Designing a minibinder against glutamate--tRNA ligase

Our starting design is a 92-residue helical minibinder that rests its first two helices against glutamate--tRNA ligase from Alphaproteobacteria, the enzyme that loads glutamate onto tRNA. Every structure and binding effect here is predicted by computation, not measured in a laboratory.

Target sequence, possibly a single domain: MTPVIEDAAFAAAALELLPETIDADAWSAWTSAVKDKTGAKGKGLFMPLRLILTGQAHGPDMAAMIPLIGRERMIQRLKGETA

Starting binder: SKHIEVVMDLLMVINSYRNMPIKPEEVADDLIDDLEEAAKDPEVKDLAEFLIKIVKDVLKETKKKGGSVKDLVKSLKKEVQPVLNFLEWLEQ

Predicted complex (target, then binder):
């Protein structure tokens, strides 16, 4: 499934800030860092990341999903690569 | 439907803030900003305004009790989930 990237600069910032360990706390820590860096907030922060990582507007809690997706696949998708 | 999407998006954003190191007031402001944007669409304007009132009332109650973001998120889910459930029944 091809990642949905509406804003390449946002995706690049999110990639740069991706935690080294994708554990149960990673989603909140990562999204907080992206919010601080980009000024994105609310739906404009969380929905783009969900679309990049899953290609879907809805689904399970991202905090639970990203440890299952895994860091390497997240990197590929944030770069716009199908993973 | 657009109504269901508004409420589903709101719940997703609410849940995503639950563990963020952020003040309850800022969470509420971000949610209200999302809902004010949604309110520009006449089809969902009344629903969005209704949800804004819920956010404001729950923030007020949470602050009165000295509650955290986690408390705010828990209370918001409790008040908003029934709205989604109702819309799903109505449109199924």
């Amino acid at each position: 499934m091809t990642p949905v990237i509406e804003d390449a600069a946002f995706a690049a910032a999110a990639l740069e800030l991706l935690p080294e360990t994708i554990d149960a706390d990673a989603w909140s820590a990562w999204t907080s860092a992206v919010k601080d860096k980009t000024g994105a907030k609310g739906k404009g922060l969380f929905m783009p990341l969900r679309l990049i990582l899953t290609g879907q507007a809805h689904g399970p809690d991202m905090a639970a999903m990203i440890p299952l997706i895994g860091r390497e696949r997240m990197i590929q998708r944030l770069k716009g690569e199908t993973a | 439907s657009k109504h269901i999407e508004v409420v589903m998006d709101l719940l997703m954003v609410i849940n995503s803030y639950r563990n963020m190191p952020i003040k309850p007031e800022e969470v509420a402001d971000d949610l209200i900003d999302d809902l004010e944007e949604a309110a520009k669409d006449p089809e969902v304007k009344d629903l969005a305004e209704f949800l804004i009132k819920i956010v404001k009332d729950v923030l007020k109650e949470t602050k009165k009790k000295g509650g955290s973001v986690k408390d705010l998120v828990k209370s918001l889910k409790k008040e908003v989930q029934p709205v989604l459930n109702f819309l799903e029944w109505l449109e199924q």

On the binder's first helix, Met12, Val13, Ser16 and Tyr17 gather around the target's Phe46, joined by Met20 from the following loop. Glu5, Met8 and Asp9 meet the target's His58, while Asn15 and Arg18 reach its Asp61. The second helix presents acidic side chains to the target's Lys35, Lys41 and Lys43. Each step makes replacements in the binder and is compared with the working design, the best so far.

1. M12R, Y17F and D30E give a far poorer predicted binder, with no reliable placement on the target. Arg12 brings charge where methionine lay against the target's Phe46 and Met47, and Phe17 lacks the hydroxyl for bonding to the target's Gly42 backbone. Either could matter, as could the longer acid at 30.

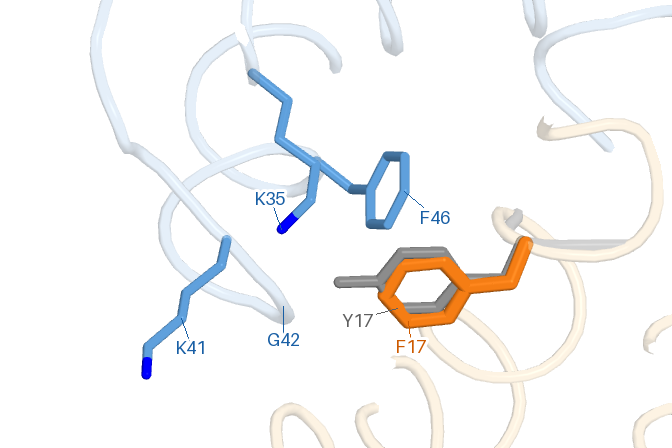
Y17F overlaid on the earlier pose, old side chain gray, new orange, and target Lys35, Lys41, Gly42 and Phe46 blue. The close-ups each come from a single predicted structure, whose polar contacts are dashed; the text follows the consensus of the predictions, so the two can differ.

2. F50K and L87Y are expected to help, and this becomes the working design. The positions lie on the binder's third and fourth helices and make no lasting contact with the target before or after, so contacts do not explain the gain.

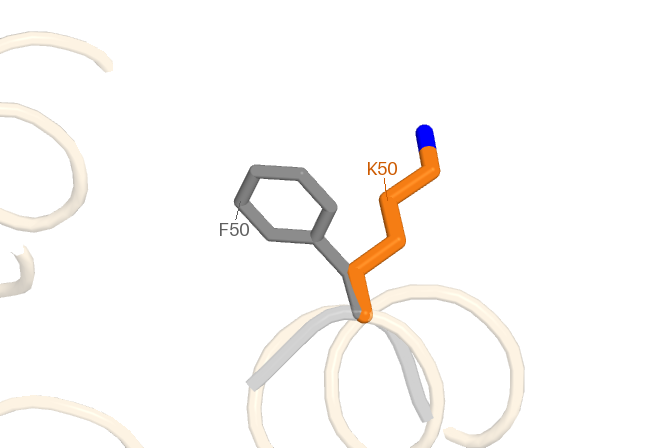
F50K, with no target residue near enough to draw.

3. D9N and R18K are a large predicted loss, leaving the binding mode uncertain. Asp9 pairs with the target's Lys43 and hydrogen-bonds to its His58; neutral asparagine cannot make that salt bridge. Lysine keeps Arg18's charge but may reach the target's Asp61 less well.

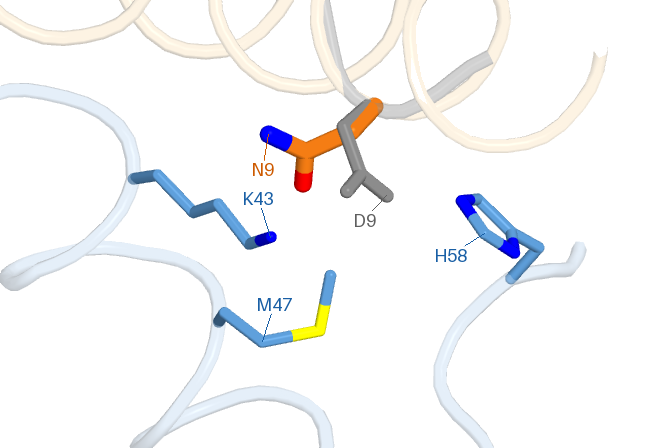
D9N on the earlier pose, with target Lys43, Met47 and His58.

4. N15H, Y17L and D33Q are expected to hurt badly, and no dependable pose emerges. Leucine has neither Tyr17's ring nor its hydroxyl, glutamine removes the charge paired with the target's Lys41, and histidine reshapes the partner of its Asp61. We cannot apportion the blame.

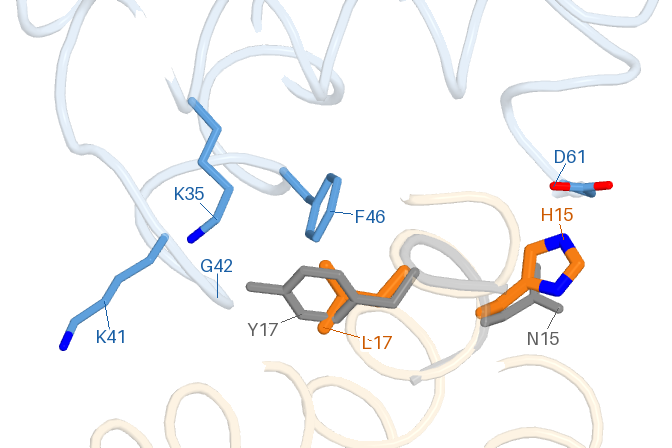
Y17L and N15H on the earlier pose, with target Gly42, Phe46 and Asp61.

5. E5D, D9Y and D30G are predicted to destabilize the complex severely, leaving its geometry unresolved. Glu5 only grazes the target's His58 in the working design. The likelier cost is losing the acids that pair with its Lys43 and Lys35, and glycine may also loosen the second helix.

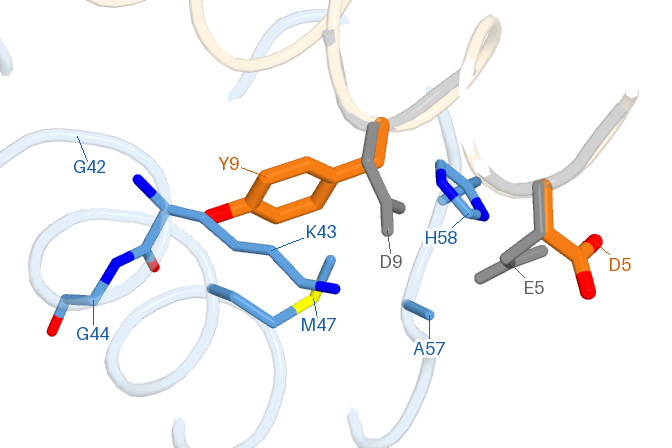
D9Y and E5D on the earlier pose, with target Lys43 and His58.

6. Y17F, R18I and E26R make a much poorer predicted binder, without a convincing pose. Besides dropping the tyrosine hydroxyl, they remove the charge facing the target's Asp61 and set a positive side chain opposite its Lys35, which plausibly repels it.

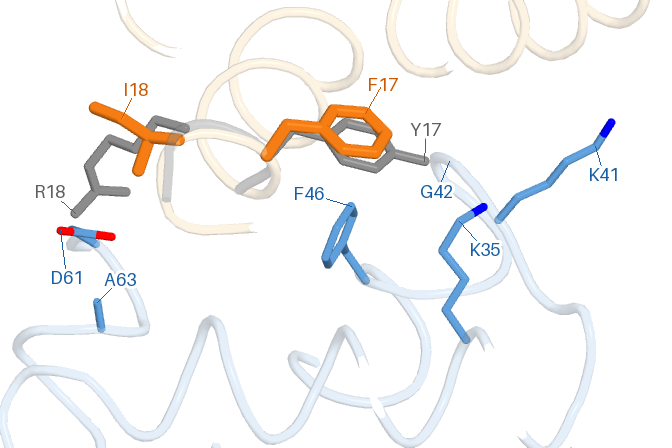
Y17F and R18I on the earlier pose, with target Gly42, Phe46 and Asp61.

7. V13T, S16L and E26D are predicted to be very harmful, and the binder's placement becomes unclear. Threonine adds polarity where Val13 nestles against the target's Gly42, Lys43 and Phe46. Leucine may crowd that phenylalanine, and the shorter acid may fall short of the target's Lys35.

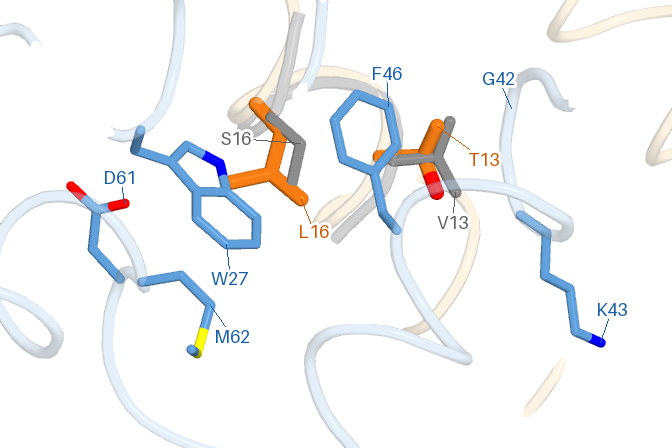
V13T and S16L, with target Trp27, Gly42, Lys43 and Phe46.

8. M8V, D9L and E26Y bring another large predicted loss, with no trustworthy pose. Valine shortens the side chain resting on the target's His58. Perhaps more importantly, the other two replacements remove the charges that meet its Lys43 and Lys35.

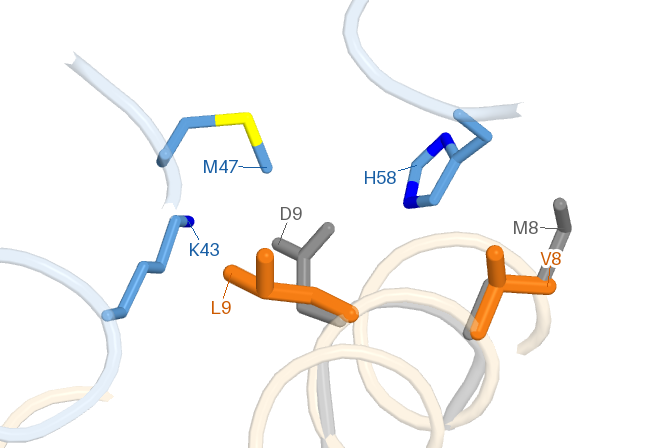
D9L and M8V on the earlier pose, with target Lys43, Met47 and His58.

9. M8T, Y17L and E26Y are expected to hurt greatly, again without a settled pose. Asp9 survives this time, but the binder gives up Tyr17's ring and the acid facing the target's Lys35, and threonine offers the target's His58 less surface than methionine.

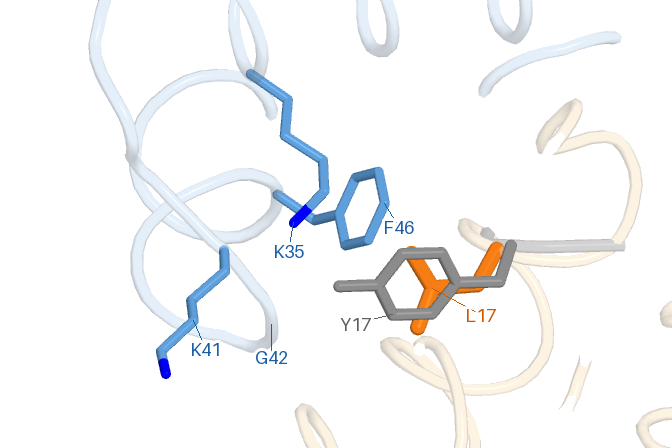
Y17L on the earlier pose, with target Lys35, Gly42 and Phe46.

10. M8Q, S16G and F86Y are a predicted gain and enter the working design. Gln8 still lies against the target's His58, and its amide adds a hydrogen bond that methionine did not make. Gly16 only brushes the target's Trp27 and Phe46, the binder's Tyr17 picks up contact with Lys35, and Tyr86 stays off the interface. The new bond is an attractive explanation, but it is not tested alone.

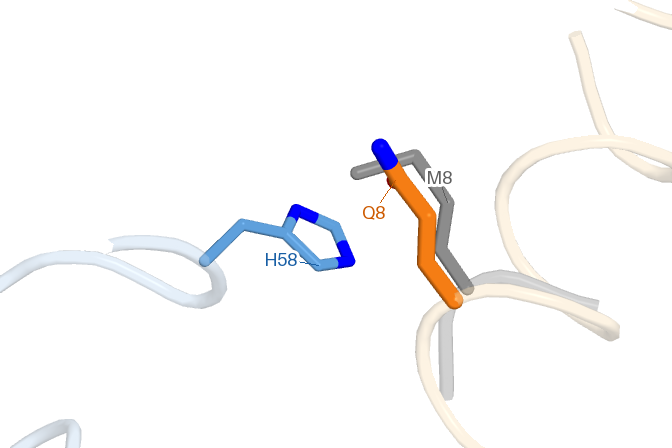
M8Q, with target His58.

11. D9N, M20A and D33E are predicted to destabilize the complex greatly. Asn9 still touches the target's Lys43 but loses the salt bridge and the bond to His58. Ala20 is too short to cover the target's Thr31 and Phe46, and the binder's Asn15 lets go of Asp61. Glu33 keeps its pairing with the target's Lys41, so it seems the least likely culprit.

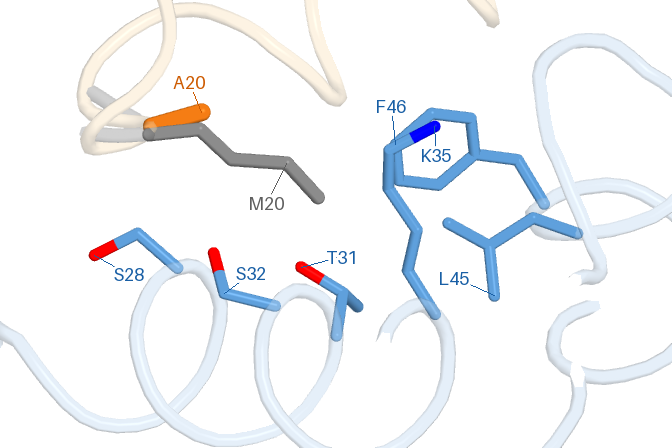
M20A, with target Thr31, Ser32 and Phe46.

12. D9E and Y17H yield a far poorer predicted binder. Glu9 keeps the salt bridge to the target's Lys43 but loses the bond to His58. His17 retains only the contact with the target's Phe46, giving up Lys35 and Gly42. Keeping a charge and a ring is apparently insufficient when their reach changes.

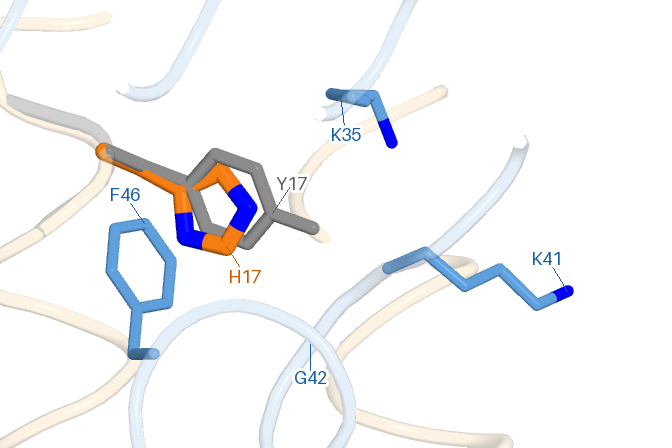
Y17H, with target Lys35, Gly42 and Phe46.

13. V13Y, Y17L and M20W are expected to be very harmful, and no credible pose results. All three positions border the target's Phe46. Large rings may not fit where valine and flexible methionine sat, and leucine cannot make Tyr17's hydrogen bond.

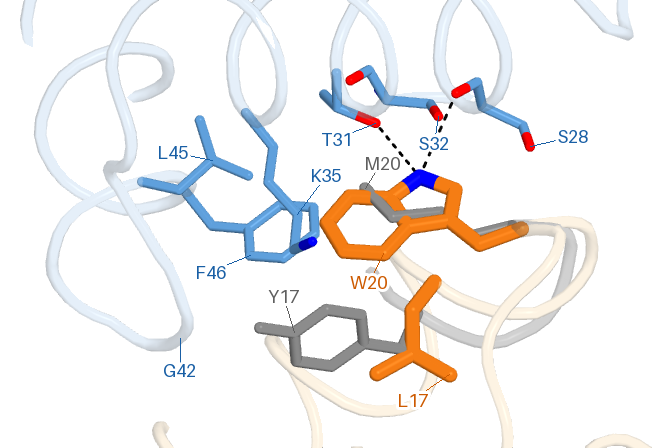
M20W and Y17L, with target Thr31, Ser32, Gly42 and Phe46.

14. E5D and Y17F are a predicted loss, though a more moderate one. Position 5 just skims the target's His58 either way. Phe17 keeps tyrosine's packing but loses the hydrogen bond to the target's Gly42 backbone, which the binder's Asp30 now bonds to. This is our clearest hint that the hydroxyl itself matters, although Asp5 could contribute.

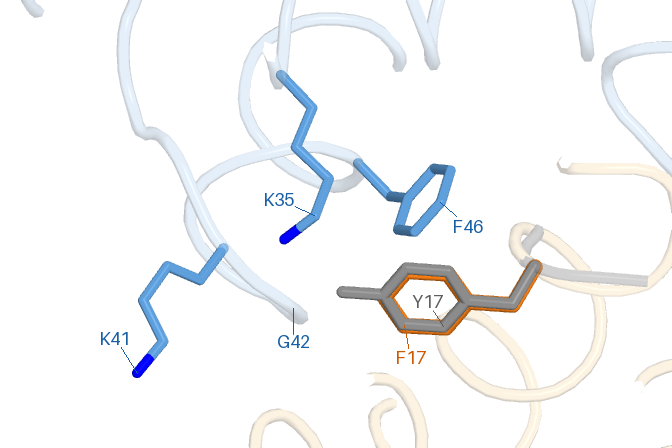
Y17F, with target Lys35, Gly42 and Phe46.

15. Q8R, M12I and D34R are expected to hurt severely, leaving the pose in doubt. Asp34 lies against the target's Gly42 and Lys43 and bonds to that lysine's backbone, a role for which bulky, positive arginine seems ill suited. The side chains meeting the target's His58 and Met47 also change shape.

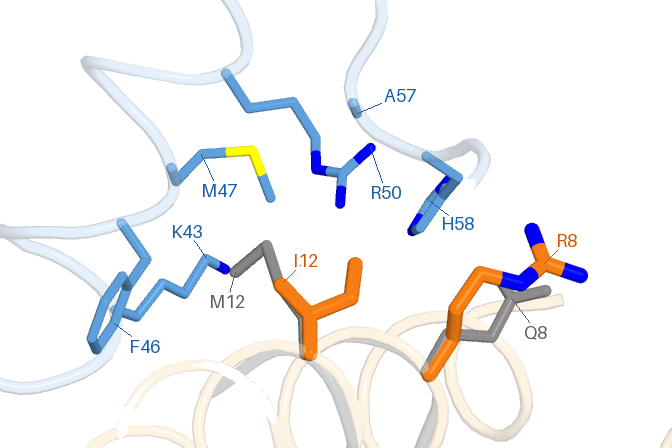
M12I and Q8R on the earlier pose, with target Phe46, Met47 and His58.

16. E5K, V13F and Y17F are a large predicted loss, with no clear binding mode. This is worse than step 14, which also has Phe17. The extra cost may come from crowding the target's Gly42 and Phe46 at position 13, or from adding positive charge near a lysine-rich surface.

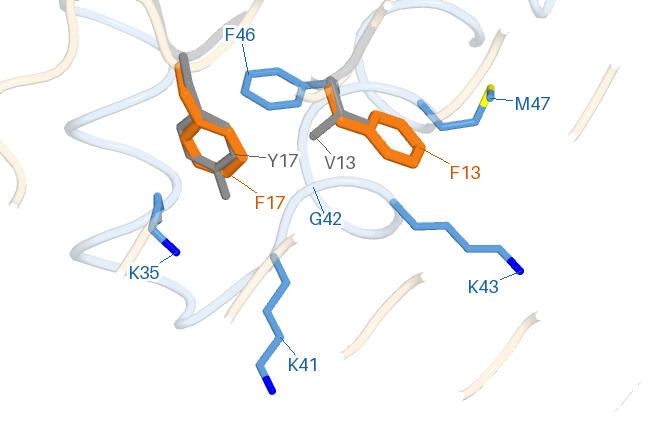
Y17F and V13F, with target Gly42, Lys43 and Phe46.

17. N15R, D30E and D34R are predicted to be very harmful, and the binder finds no reliable seat. Arg15 could in principle pair with the target's Asp61. But Arg34 again reverses a charge beside the target's Lys43, and Glu30 lengthens the acid lying against its Lys41.

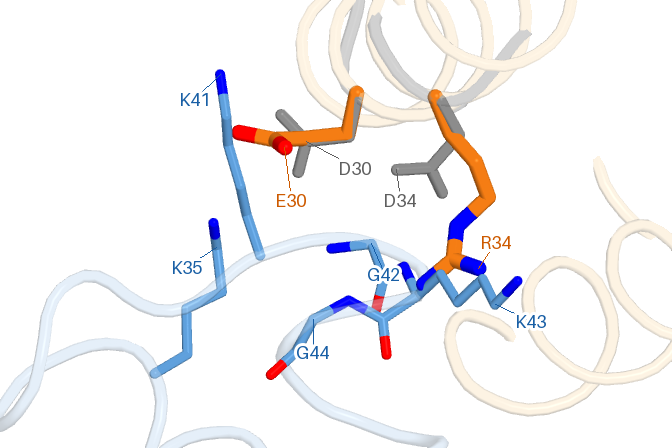
D34R and D30E on the earlier pose, with target Lys41, Gly42 and Lys43.

18. Q8V, R18Y and I22R give a poorer predicted binder. Arg22, in the binder's loop, gains hydrogen bonds to the target's Ser32 and a salt bridge with its Asp36. Meanwhile Val8 loses the hydrogen bond to the target's His58, and Tyr18 loses the bridge to its Asp61. The new contacts apparently do not cover those costs.

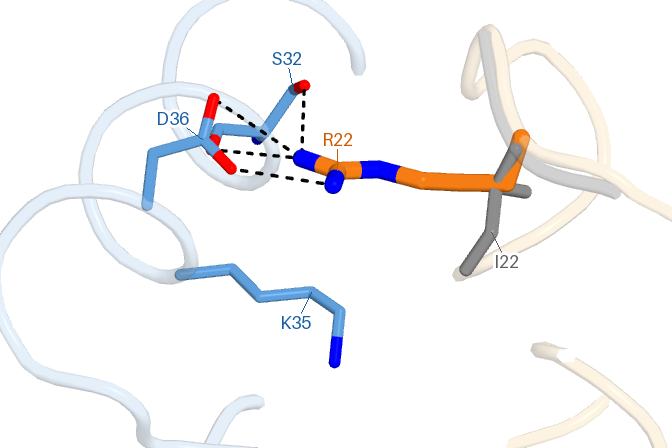
I22R, with target Ser32, Lys35 and Asp36.

19. V7P, N15Q and W89K are predicted to stabilize the complex, and we keep them. Gln15 rests against the target's Asp61 where asparagine made a hydrogen bond, while positions 7 and 89 stay clear of the target. The contacts offer no obvious reason for the gain.

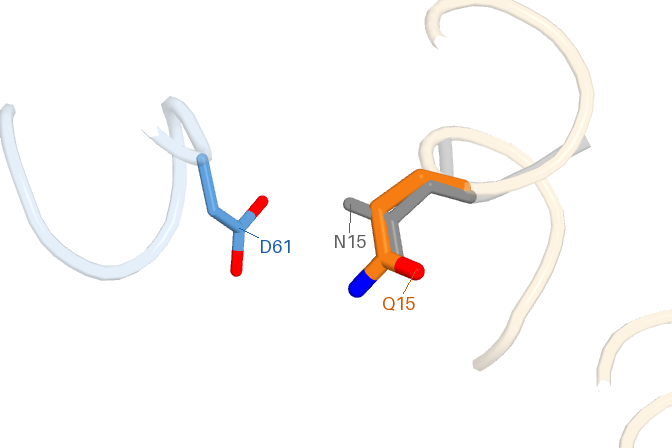
N15Q, with target Asp61.

The best design comes from step 19 and is a far better predicted binder than the start, with a confidently modelled interface. It carries V7P, M8Q, N15Q, S16G, F50K, F86Y, L87Y and W89K.

Its sequence is: SKHIEVPQDLLMVIQGYRNMPIKPEEVADDLIDDLEEAAKDPEVKDLAEKLIKIVKDVLKETKKKGGSVKDLVKSLKKEVQPVLNYYEKLEQ

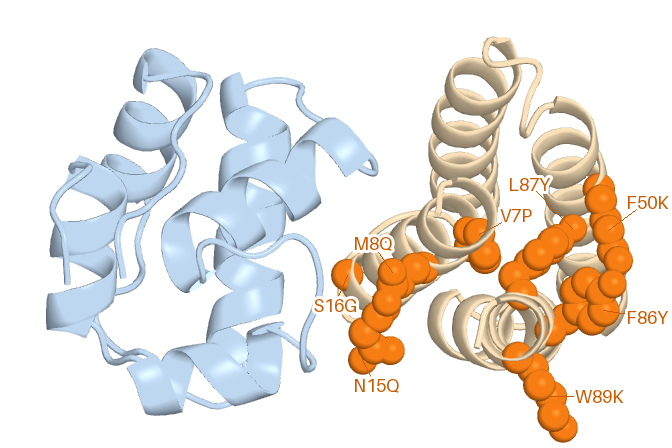
The final complex, target pale blue and binder pale orange, with changed side chains as orange spheres.

What does this target want? Since replacements always come in groups, our answers are inferences. The predictions favor nonpolar side chains fitted around the target's Phe46: the binder's Met12, Val13 and Met20, with Tyr17 supplying both a ring and a hydrogen bond to the Gly42 backbone. They favor Asp9 for bridging the target's Lys43 and His58, Gln8 for a further bond to that histidine, and acids at 26, 30, 33 and 34 facing the target's lysines. Glutamine at 15, beside the target's Asp61, and glycine at 16 both suit the best design.

The predictions argue against bulk at binder positions 13 and 16, against positive charge at 26 and 34, and against even conservative replacements of Asp9 or Tyr17. Positions away from the interface also deserve attention, since every predicted gain includes at least one.